The starting design is a 115-residue nanobody that sits against strands, loops and a helix of its target, nicotinate ribosyltransferase (the sequence shown may be a single domain).

Target: MSDQVFIGHDYFNAWYVDGALKESAKPDYLNIETLMTVFPDADVYWMDDDMYDELLNGDDYPVDLRDVPLDRMRKIQ

Starting design: QVQLQESGGGLVQAGGSLRLSCAASGSTVSTNVVTWYRQAPGKQREWVATMLPTGATAYASSVEGRFTLSRDNAKNTVYLQMNSLKPEDTAVYYCNLNEDGRNYWGQGTQVTVSS

A model of the two together, with the target as the first chain:
């Protein structure tokens, strides 16, 4: 069984499968609400603006989920 | 009205290949999320693979490296190429299209892998 994790923010969202980044894109192209209806069992986290700036600071999402501080984020699913 | 038609299932020997098709009408495969699921008798439906509108794909660990998604936008069709098939891949395969949070399902196509 594969684990799905989504990271959401107003600017860019990310899709991780089994700990590996599969896609990051603006919400129109990677819509979290839509994907929650596709994957109701996926874990979904939300970053506020401060966390987004701190984590990414203009860089891309980490390729390895272990480099994302999920314990500091709000879990919304 | 959104309709999905799966095809390409059948009986194949272990190690063989099949290509499943999911042809859509009333909606567009390139702008929506398309997913393959499968269900063996007496088991829960299992996620197989998903293609996002961006073209990004992800696969269940049980099929990664053996199954490949592709799409033909002119035919409004998504394909699932299944290689190195195993008896445990035996199931009814369903195509799902999610448009704006609404899930649409095909009727399924049977895949049977004999040892």
């Amino acid at each position: 069984m594969s684990d799905q994790v989504f990271i959401g923010h107003d600017y860019f969202n990310a899709w991780y499968v089994d700990g590996a980044l599969k896609e990051s894109a603006k919400p129109d192209y990677l819509n979290i609400e839509t994907l929650m209806t596709v994957f109701p069992d996926a874990d979904v986290y939300w970053m506020d603006d401060d966390m987004y700036d701190e984590l990414l600071n203009g860089d891309d999402y980490p390729v390895d989920l272990r480099d994302v501080p999920l314990d500091r984020m709000r879990k919304i699913q | 009205q959104v309709q999905l038609q799966e095809s390409g299932g059948g009986l194949v020997q272990a190690g063989g290949s099949l290509r499943l098709s999911c042809a859509a009408s009333g909606s567009t495969v390139s702008t929506n999320v398309v997913t393959w699921y499968r269900q063996a008798p007496g088991k829960q439906r299992e996620w197989v693979a998903t293609m996002l509108p961006t073209g990004a794909t992800a696969y269940a660990s049980s099929v990664e490296g053996r199954f490949t998604l592709s799409r033909d936008n002119a035919k409004n069709t998504v394909y699932l190429q299944m290689n190195s098939l195993k008896p445990e891949d035996t199931a009814v395969y369903y195509c799902n299209l999610n448009e704006d949070g609404r899930n649409y399902w095909g009727q399924g196509t049977q895949v049977t892998v004999s040892s």

All structures and binding outcomes here are computed predictions, not measurements. Numbering runs sequentially along each chain and follows no antibody scheme.

The binder's CDR2 gathers around target W15, touching it through T50, L52 and A58, while binder T54 hydrogen-bonds to target E23. V33 in CDR1 and N98 and N103 in CDR3 meet the target helix that carries T34, L35, T37 and V38. In the framework, W47 covers target S2, Q4, V17 and F39, and binder E64 forms a salt bridge with target K22. Each new design is made from the best so far, called the template.

## Design 1: T50I

Binder T50 rests against the aromatic rings of target W15 and F39. If T50I is engineered into this binder, the target is predicted to find it a far looser partner. No reliable binding arrangement emerges. Isoleucine ordinarily suits aromatic neighbours, so its extra bulk or the missing hydroxyl may be the difficulty.

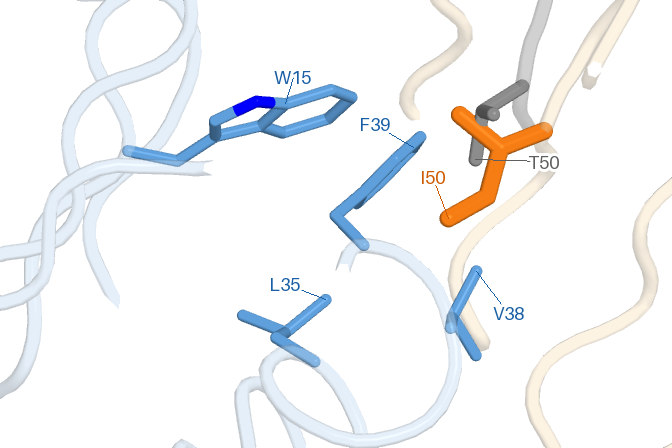
T50I beside target W15, L35, V38 and F39, with the old side chain gray, the new one orange and target residues blue. These views use one predicted model apiece and draw its polar contacts as dashes; the text goes by what most predictions agree on, which may be fewer bonds.

## Design 2: A56Q/T57S/N103G

Binder A56 lies against target E23, T57 grazes target W15 and K22, and N103 hydrogen-bonds to the backbone of target T37. The A56Q/T57S/N103G variant is expected to bind much less tightly than the template. Its placement is uncertain, and the three effects cannot be separated.

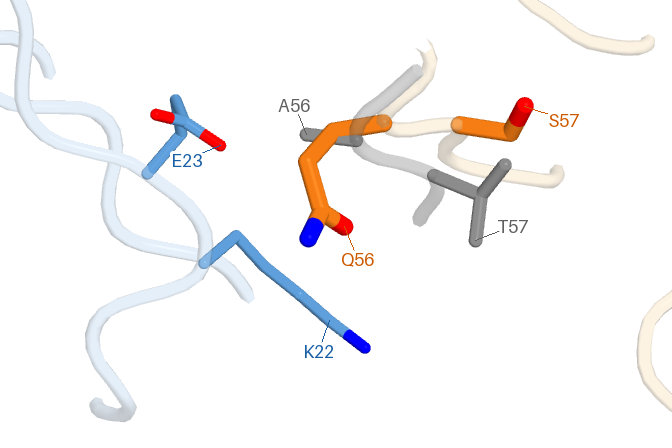
A56Q and T57S near target K22 and E23.

## Design 3: A58L

The methyl group of binder A58 nestles among target W15, V17 and K22. With A58L, the binder is predicted to rank far below the template. It finds no convincing fit, which suggests that the space is too shallow for leucine.

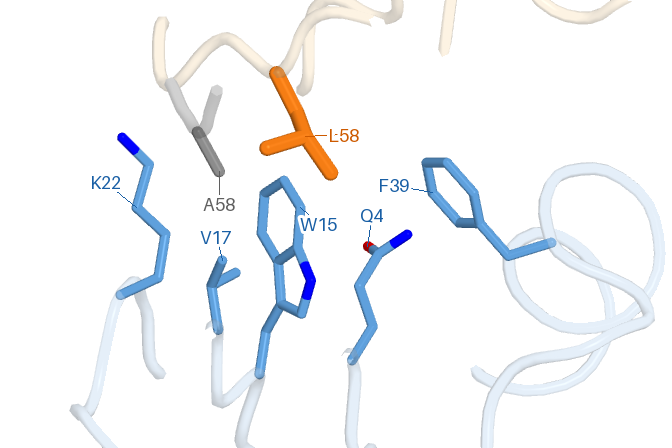
A58L among target W15, V17 and K22.

## Design 4: N98F

Binder N98 hydrogen-bonds to T37 and leans on V38 in the target helix. For variant N98F, computed affinity is much lower than the template's. There is no dependable complex to inspect, but a rigid aromatic ring may be too large this close to the helix.

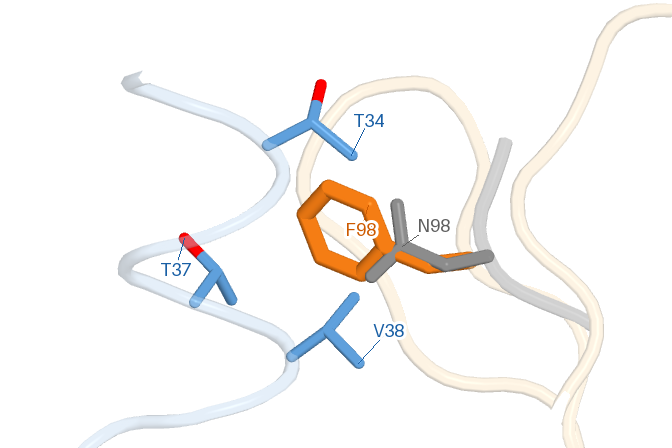
N98F facing target T34, T37 and V38.

## Design 5: P53I/G101H/N103T

Binder P53 has no lasting target contact, G101 brushes target T34 and T37, and N103 bonds to the target T37 backbone. Together, P53I/G101H/N103T reduce predicted affinity.

H101 now reaches target E33, and I53 skims target D28 and Y29. However, binder positions 98 and 103 both lose their hydrogen bonds to target T37, and V33 leaves target V38. The new contacts may not repay those losses.

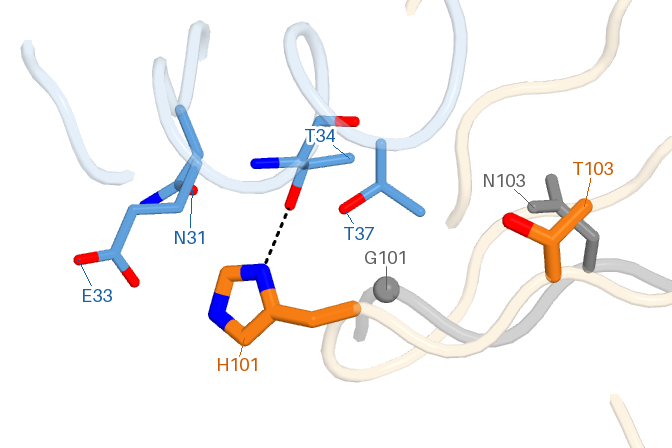
G101H and N103T near target E33, T34 and T37.

## Design 6: T54F/A58N/N98D

Binder T54 and N98 hydrogen-bond to target E23 and T37 respectively, while A58 sits against target W15, V17 and K22. For modelled binding, T54F/A58N/N98D is strongly detrimental, leaving no clear docking position. Removing a hydroxyl, crowding position 58 and bringing a charge to the helix are all possible causes.

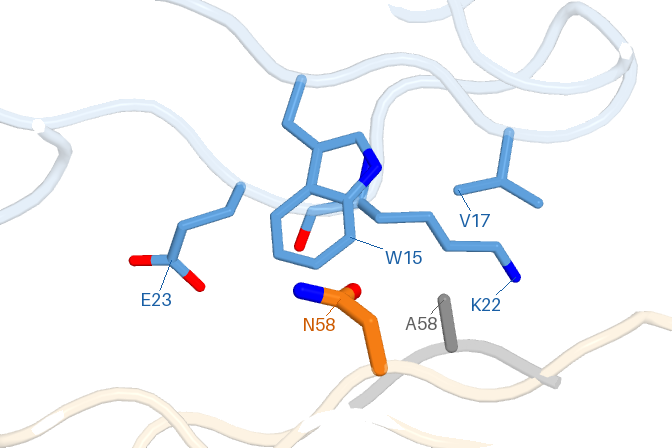
A58N beside target W15, V17, K22 and E23.

## Design 7: N98I

The template is still the starting design, whose N98 bonds to target T37 and touches target V38. If N98I is introduced, the target is expected to find the binder a tighter partner, and this design becomes the template.

I98 gives up the hydrogen bond and settles against target T34. Binder V33 also gains target T34, and the backbone of Y59 bonds to target S2. Meanwhile, V33 loses its packing and Y37 its hydrogen bond at target V38, and W47 releases target S2. A branched aliphatic side chain plausibly suits the methyl-bearing threonine surface better than an amide does.

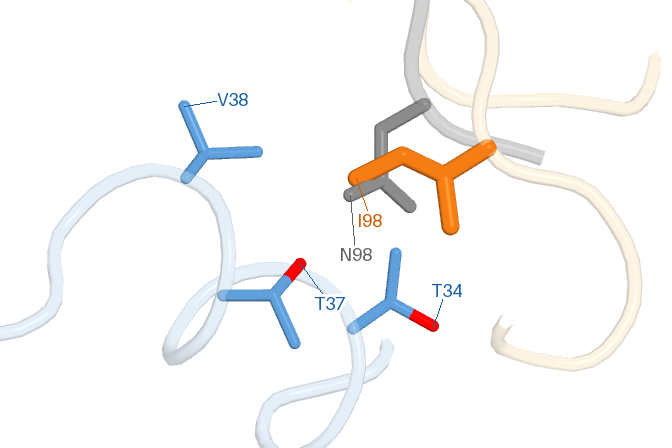
N98I facing target T34, T37 and V38.

## Design 8: A56N

Binder A56, in CDR2, lies directly against target E23. The A56N variant should, by prediction, bind far less tightly than the template. No trustworthy complex forms, perhaps because a larger, polar side chain crowds the glutamate that binder T54 holds.

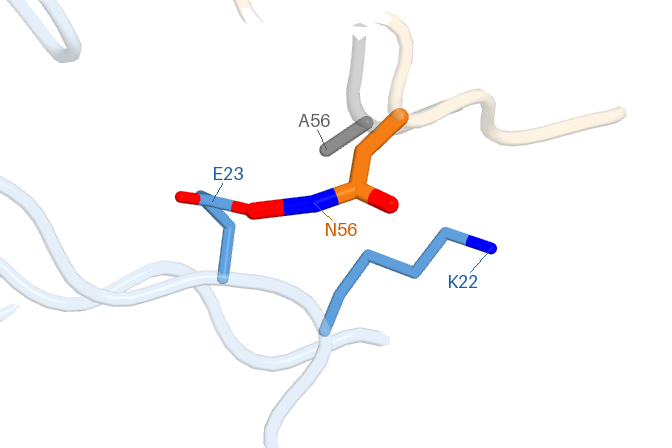
A56N near target K22 and E23.

## Design 9: V33I

Binder V33 contacts T34 and L35 on the target helix. With V33I, the binder likely ranks below the template in predicted binding. Isoleucine touches the same residues, so the contacts do not explain the decline.

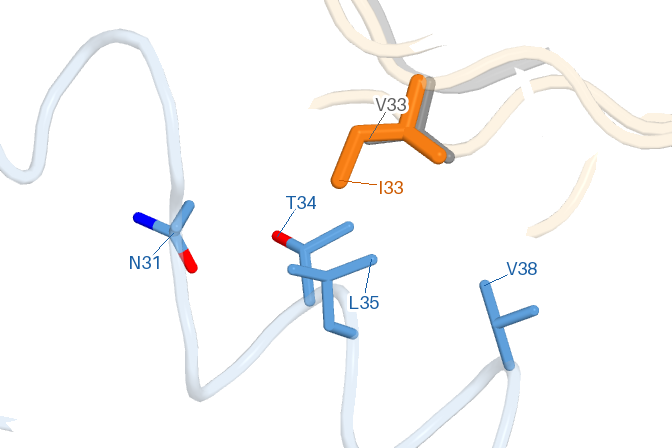
V33I beside target N31, T34, L35 and V38.

## Design 10: T35F

Binder T35, in CDR1, makes only glancing contact with target V38. Variant T35F has much lower modelled affinity than the template and cannot be placed with confidence. Light contact need not mean spare room, and the ring probably exceeds the space available.

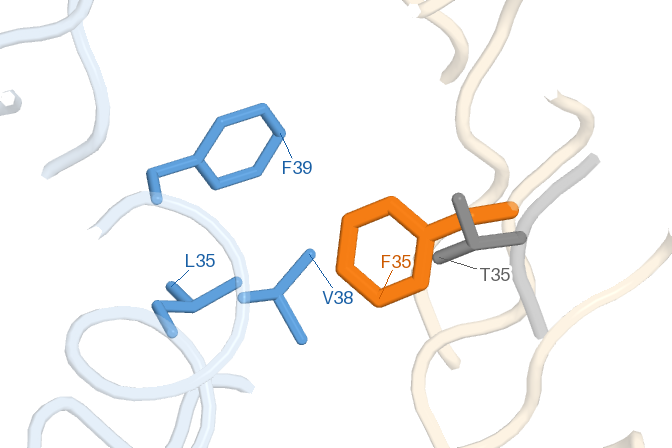
T35F near target L35, V38 and F39.

## Design 11: L52F/P53N/I98F

Binder L52 sits among target W15, E23, L30 and L35, P53 grazes target Y29, and I98 meets target T34. The L52F/P53N/I98F substitutions sharply reduce predicted affinity, and the binding geometry is unresolved. The result is consistent with N98F, although either CDR2 change could also contribute.

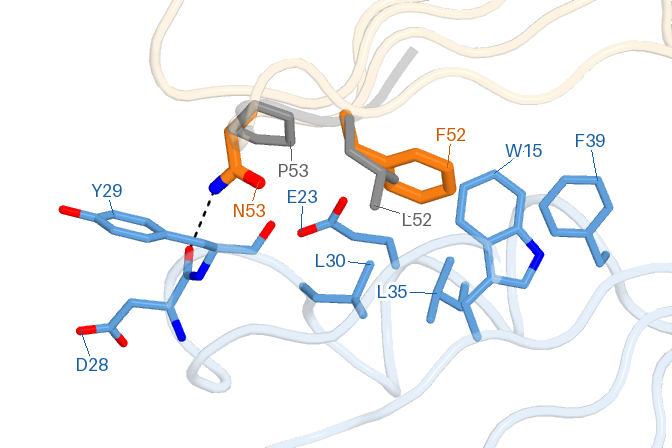
L52F and P53N among target W15, E23, Y29, L30 and L35.

## Design 12: L52V

L52V removes one carbon from the binder side chain that touches target W15, E23, L30 and L35. For computed binding, it is strongly beneficial, and it joins I98 in the template.

V52 keeps the hydrophobic partners, target W15, L30 and L35, but no longer presses on target E23. Neighbouring binder P53 now rests on target Y29. The shorter side chain may let CDR2 seat more comfortably. The gain comes even though binder E64 approaches the like charge of target D18.

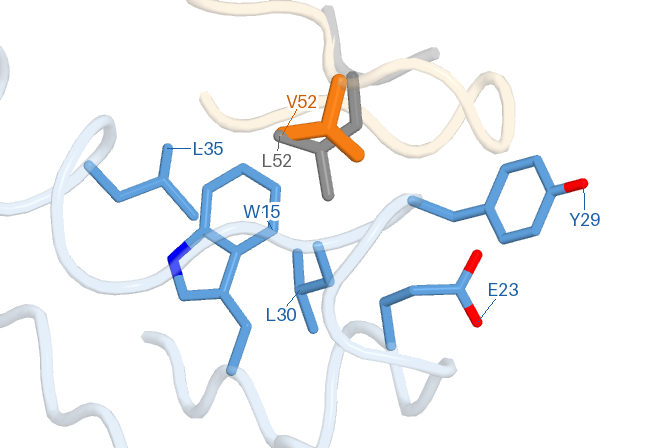
L52V among target W15, E23, Y29, L30 and L35.

## Design 13: I98N

Binder I98 rests on target T34, and I98N restores the original amide with V52 now present. If this reversion is made, the target is predicted to find the binder a much looser partner.

N98 touches target T34 and recovers its hydrogen bond to target T37. Elsewhere, binder V52 loses target L35, and T57 loses a backbone hydrogen bond to target K22. Isoleucine is thus favored over asparagine in two backgrounds, perhaps because the amide's bond does not repay the cost of shedding water.

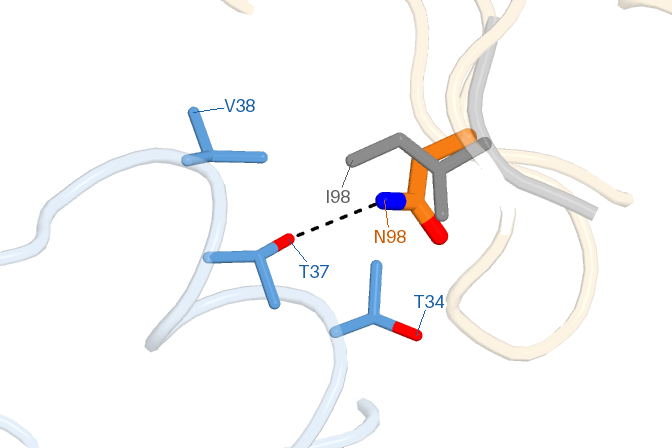
I98N facing target T34, T37 and V38.

## Design 14: P53V/A56L/A58P

Binder P53, A56 and A58 contact target Y29, E23 and W15 respectively. The P53V/A56L/A58P variant is expected to bind far less tightly than the template, and no credible arrangement appears. Leucine may crowd position 56, and proline may distort the backbone at 58, but neither effect is isolated.

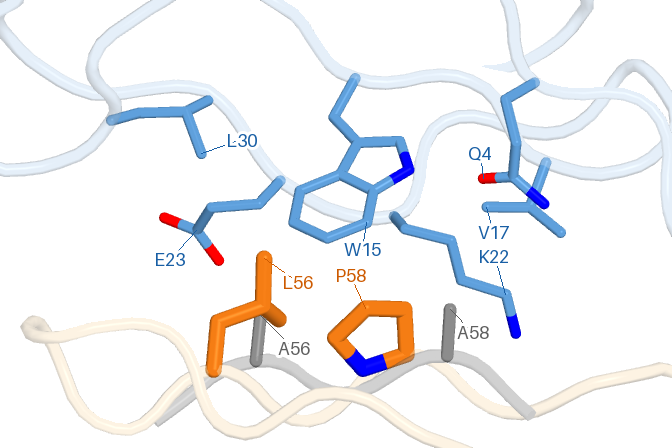
A56L and A58P near target W15, V17, K22 and E23.

## Design 15: T50S/T54W/A58Q

In this template, T50 lightly touches target W15, V38 and F39. Binder T54 bonds to target E23 and leans on target Y29, while A58 meets target W15. With T50S/T54W/A58Q, the binder is predicted to rank far below the template, and its position is uncertain. Tryptophan cannot reproduce the threonine hydroxyl, and glutamine may overfill position 58.

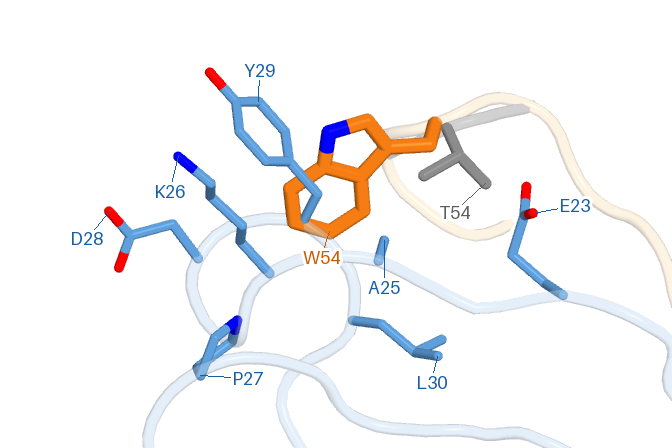
T54W, laid onto the earlier design's pose, near target E23, A25 and Y29.

## Design 16: P53V/A58G/N103H

Binder P53 rests on target Y29 and A58 on target W15, while N103 by now has no persistent contact. For variant P53V/A58G/N103H, computed affinity is higher, and all three substitutions enter the template.

H103 lies against target T37 and hydrogen-bonds to it, whereas V53 and G58 only skim the target. Binder W47 gains target S2 and Q4, and T50 closes on target W15. In exchange, V33 leaves target T34, and binder T57 and Y59 lose their backbone bonds to the target. Histidine may add an anchor while glycine allows a closer approach, but the credit belongs to the set.

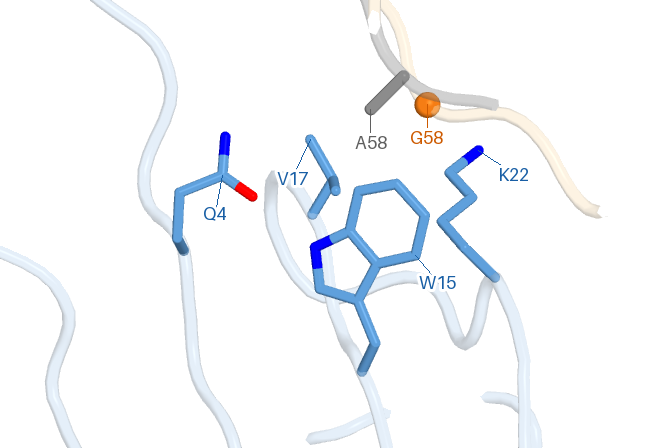
A58G beside target Q4, W15, V17 and K22.

## Design 17: G101L/R102E/H103Q

In CDR3, G101 and R102 have no stable target contacts, while H103 bonds to target T37. The G101L/R102E/H103Q substitutions are about neutral for predicted affinity, so the template is kept.

L101 reaches target E33 and T34, E102 stays free, and Q103 touches target T37 without the hydrogen bond. Other contacts form along the helix, but binder V33 and V52 both release target L35. These gains and losses may cancel.

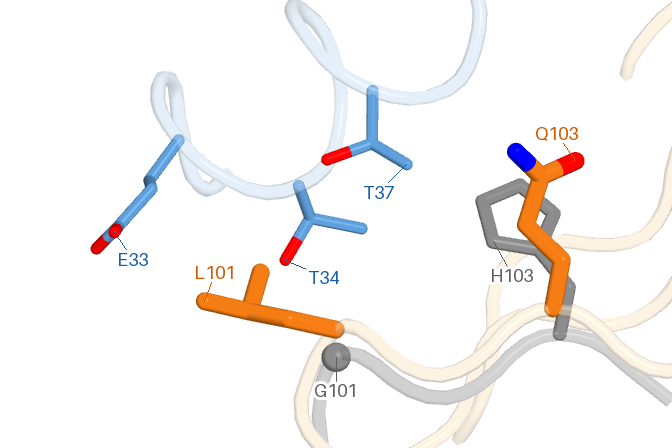
H103Q and G101L near target E33, T34 and T37.

## Design 18: T35P/T50I/I98L

Binder T35 brushes target V38, T50 contacts target W15, and I98 meets target T34. For modelled binding, T35P/T50I/I98L is strongly detrimental.

All three new residues make contact: P35 with target V38, I50 with target W15, V38 and F39, and L98 with target T34. Yet binder V33 and V52 lose target L35, and W47 loses target S2. Design 17 gives up L35 with little net effect, so that loss is an incomplete explanation. T50I, already unfavorable alone, and backbone strain from proline are plausible contributors.

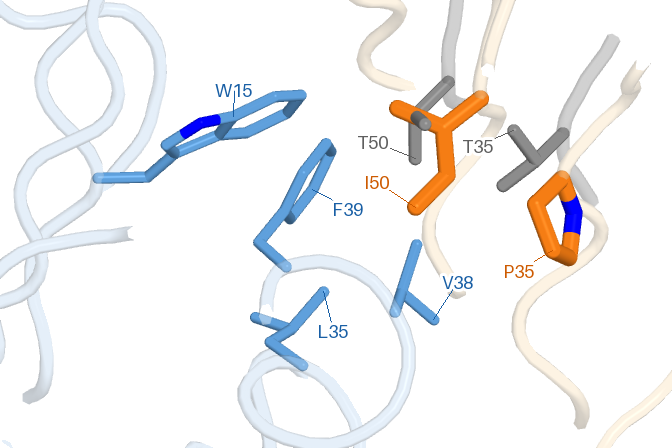
T50I and T35P beside target W15, L35, V38 and F39.

## Design 19: T35M/T54V/I98F

Binder T35 grazes target V38, T54 hydrogen-bonds to target E23, and I98 rests on target T34. If T35M/T54V/I98F is introduced, the target is expected to find the binder a far looser partner. No reliable complex emerges. Valine keeps threonine's shape but lacks its hydroxyl, and the other two changes may crowd the helix.

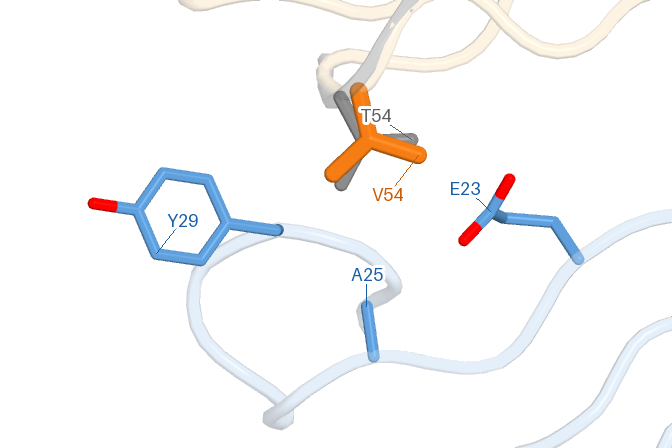
T54V near target E23, A25 and Y29.

## The final design and what the target favors

The best is design 16, which carries L52V/P53V/A58G/N98I/N103H relative to the start. It is predicted to bind far better than the starting design, with a confidently modelled interface.

Final design: QVQLQESGGGLVQAGGSLRLSCAASGSTVSTNVVTWYRQAPGKQREWVATMVVTGATGYASSVEGRFTLSRDNAKNTVYLQMNSLKPEDTAVYYCNLIEDGRHYWGQGTQVTVSS

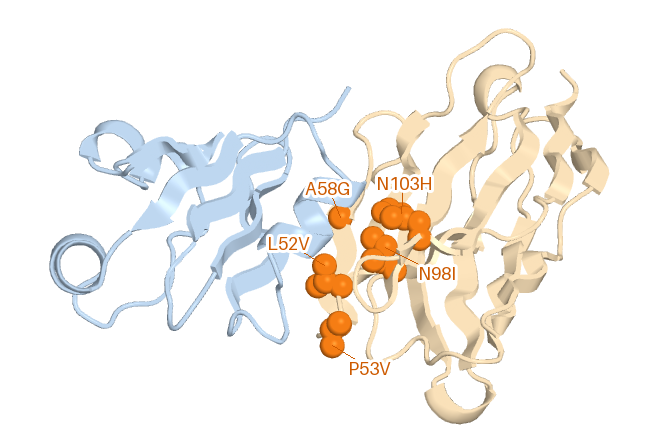
The final complex, with the target pale blue, the binder pale orange and side chains that differ from the start as orange spheres.

The predictions favor a compact CDR2 around target W15 and E23. Binder position 52 does best with valine, which meets target W15, L30 and L35. Threonine is preferred to isoleucine at 50, alanine suits 56, and 58 takes alanine or glycine. T54 supplies a hydrogen bond to target E23 and seems worth keeping, although it is only ever replaced alongside other residues.

Against the target helix, the predictions favor binder V33 on target L35 and I98 on target T34. H103 bonds to target T37, but its benefit is seen only together with V53 and G58. The framework completes the interface: W47 covers target S2, Q4, V17 and F39, the binder S61 backbone bonds to target S2, and E64 pairs with target K22.

The main thing to avoid is added bulk in the centre. Single enlargements at binder positions 33, 35, 50, 56 and 58 all lower predicted affinity, as does phenylalanine at 98, while positions 101 to 103 appear more tolerant. The predictions favor small, closely fitting side chains in CDR2 and a branched aliphatic contact on the helix.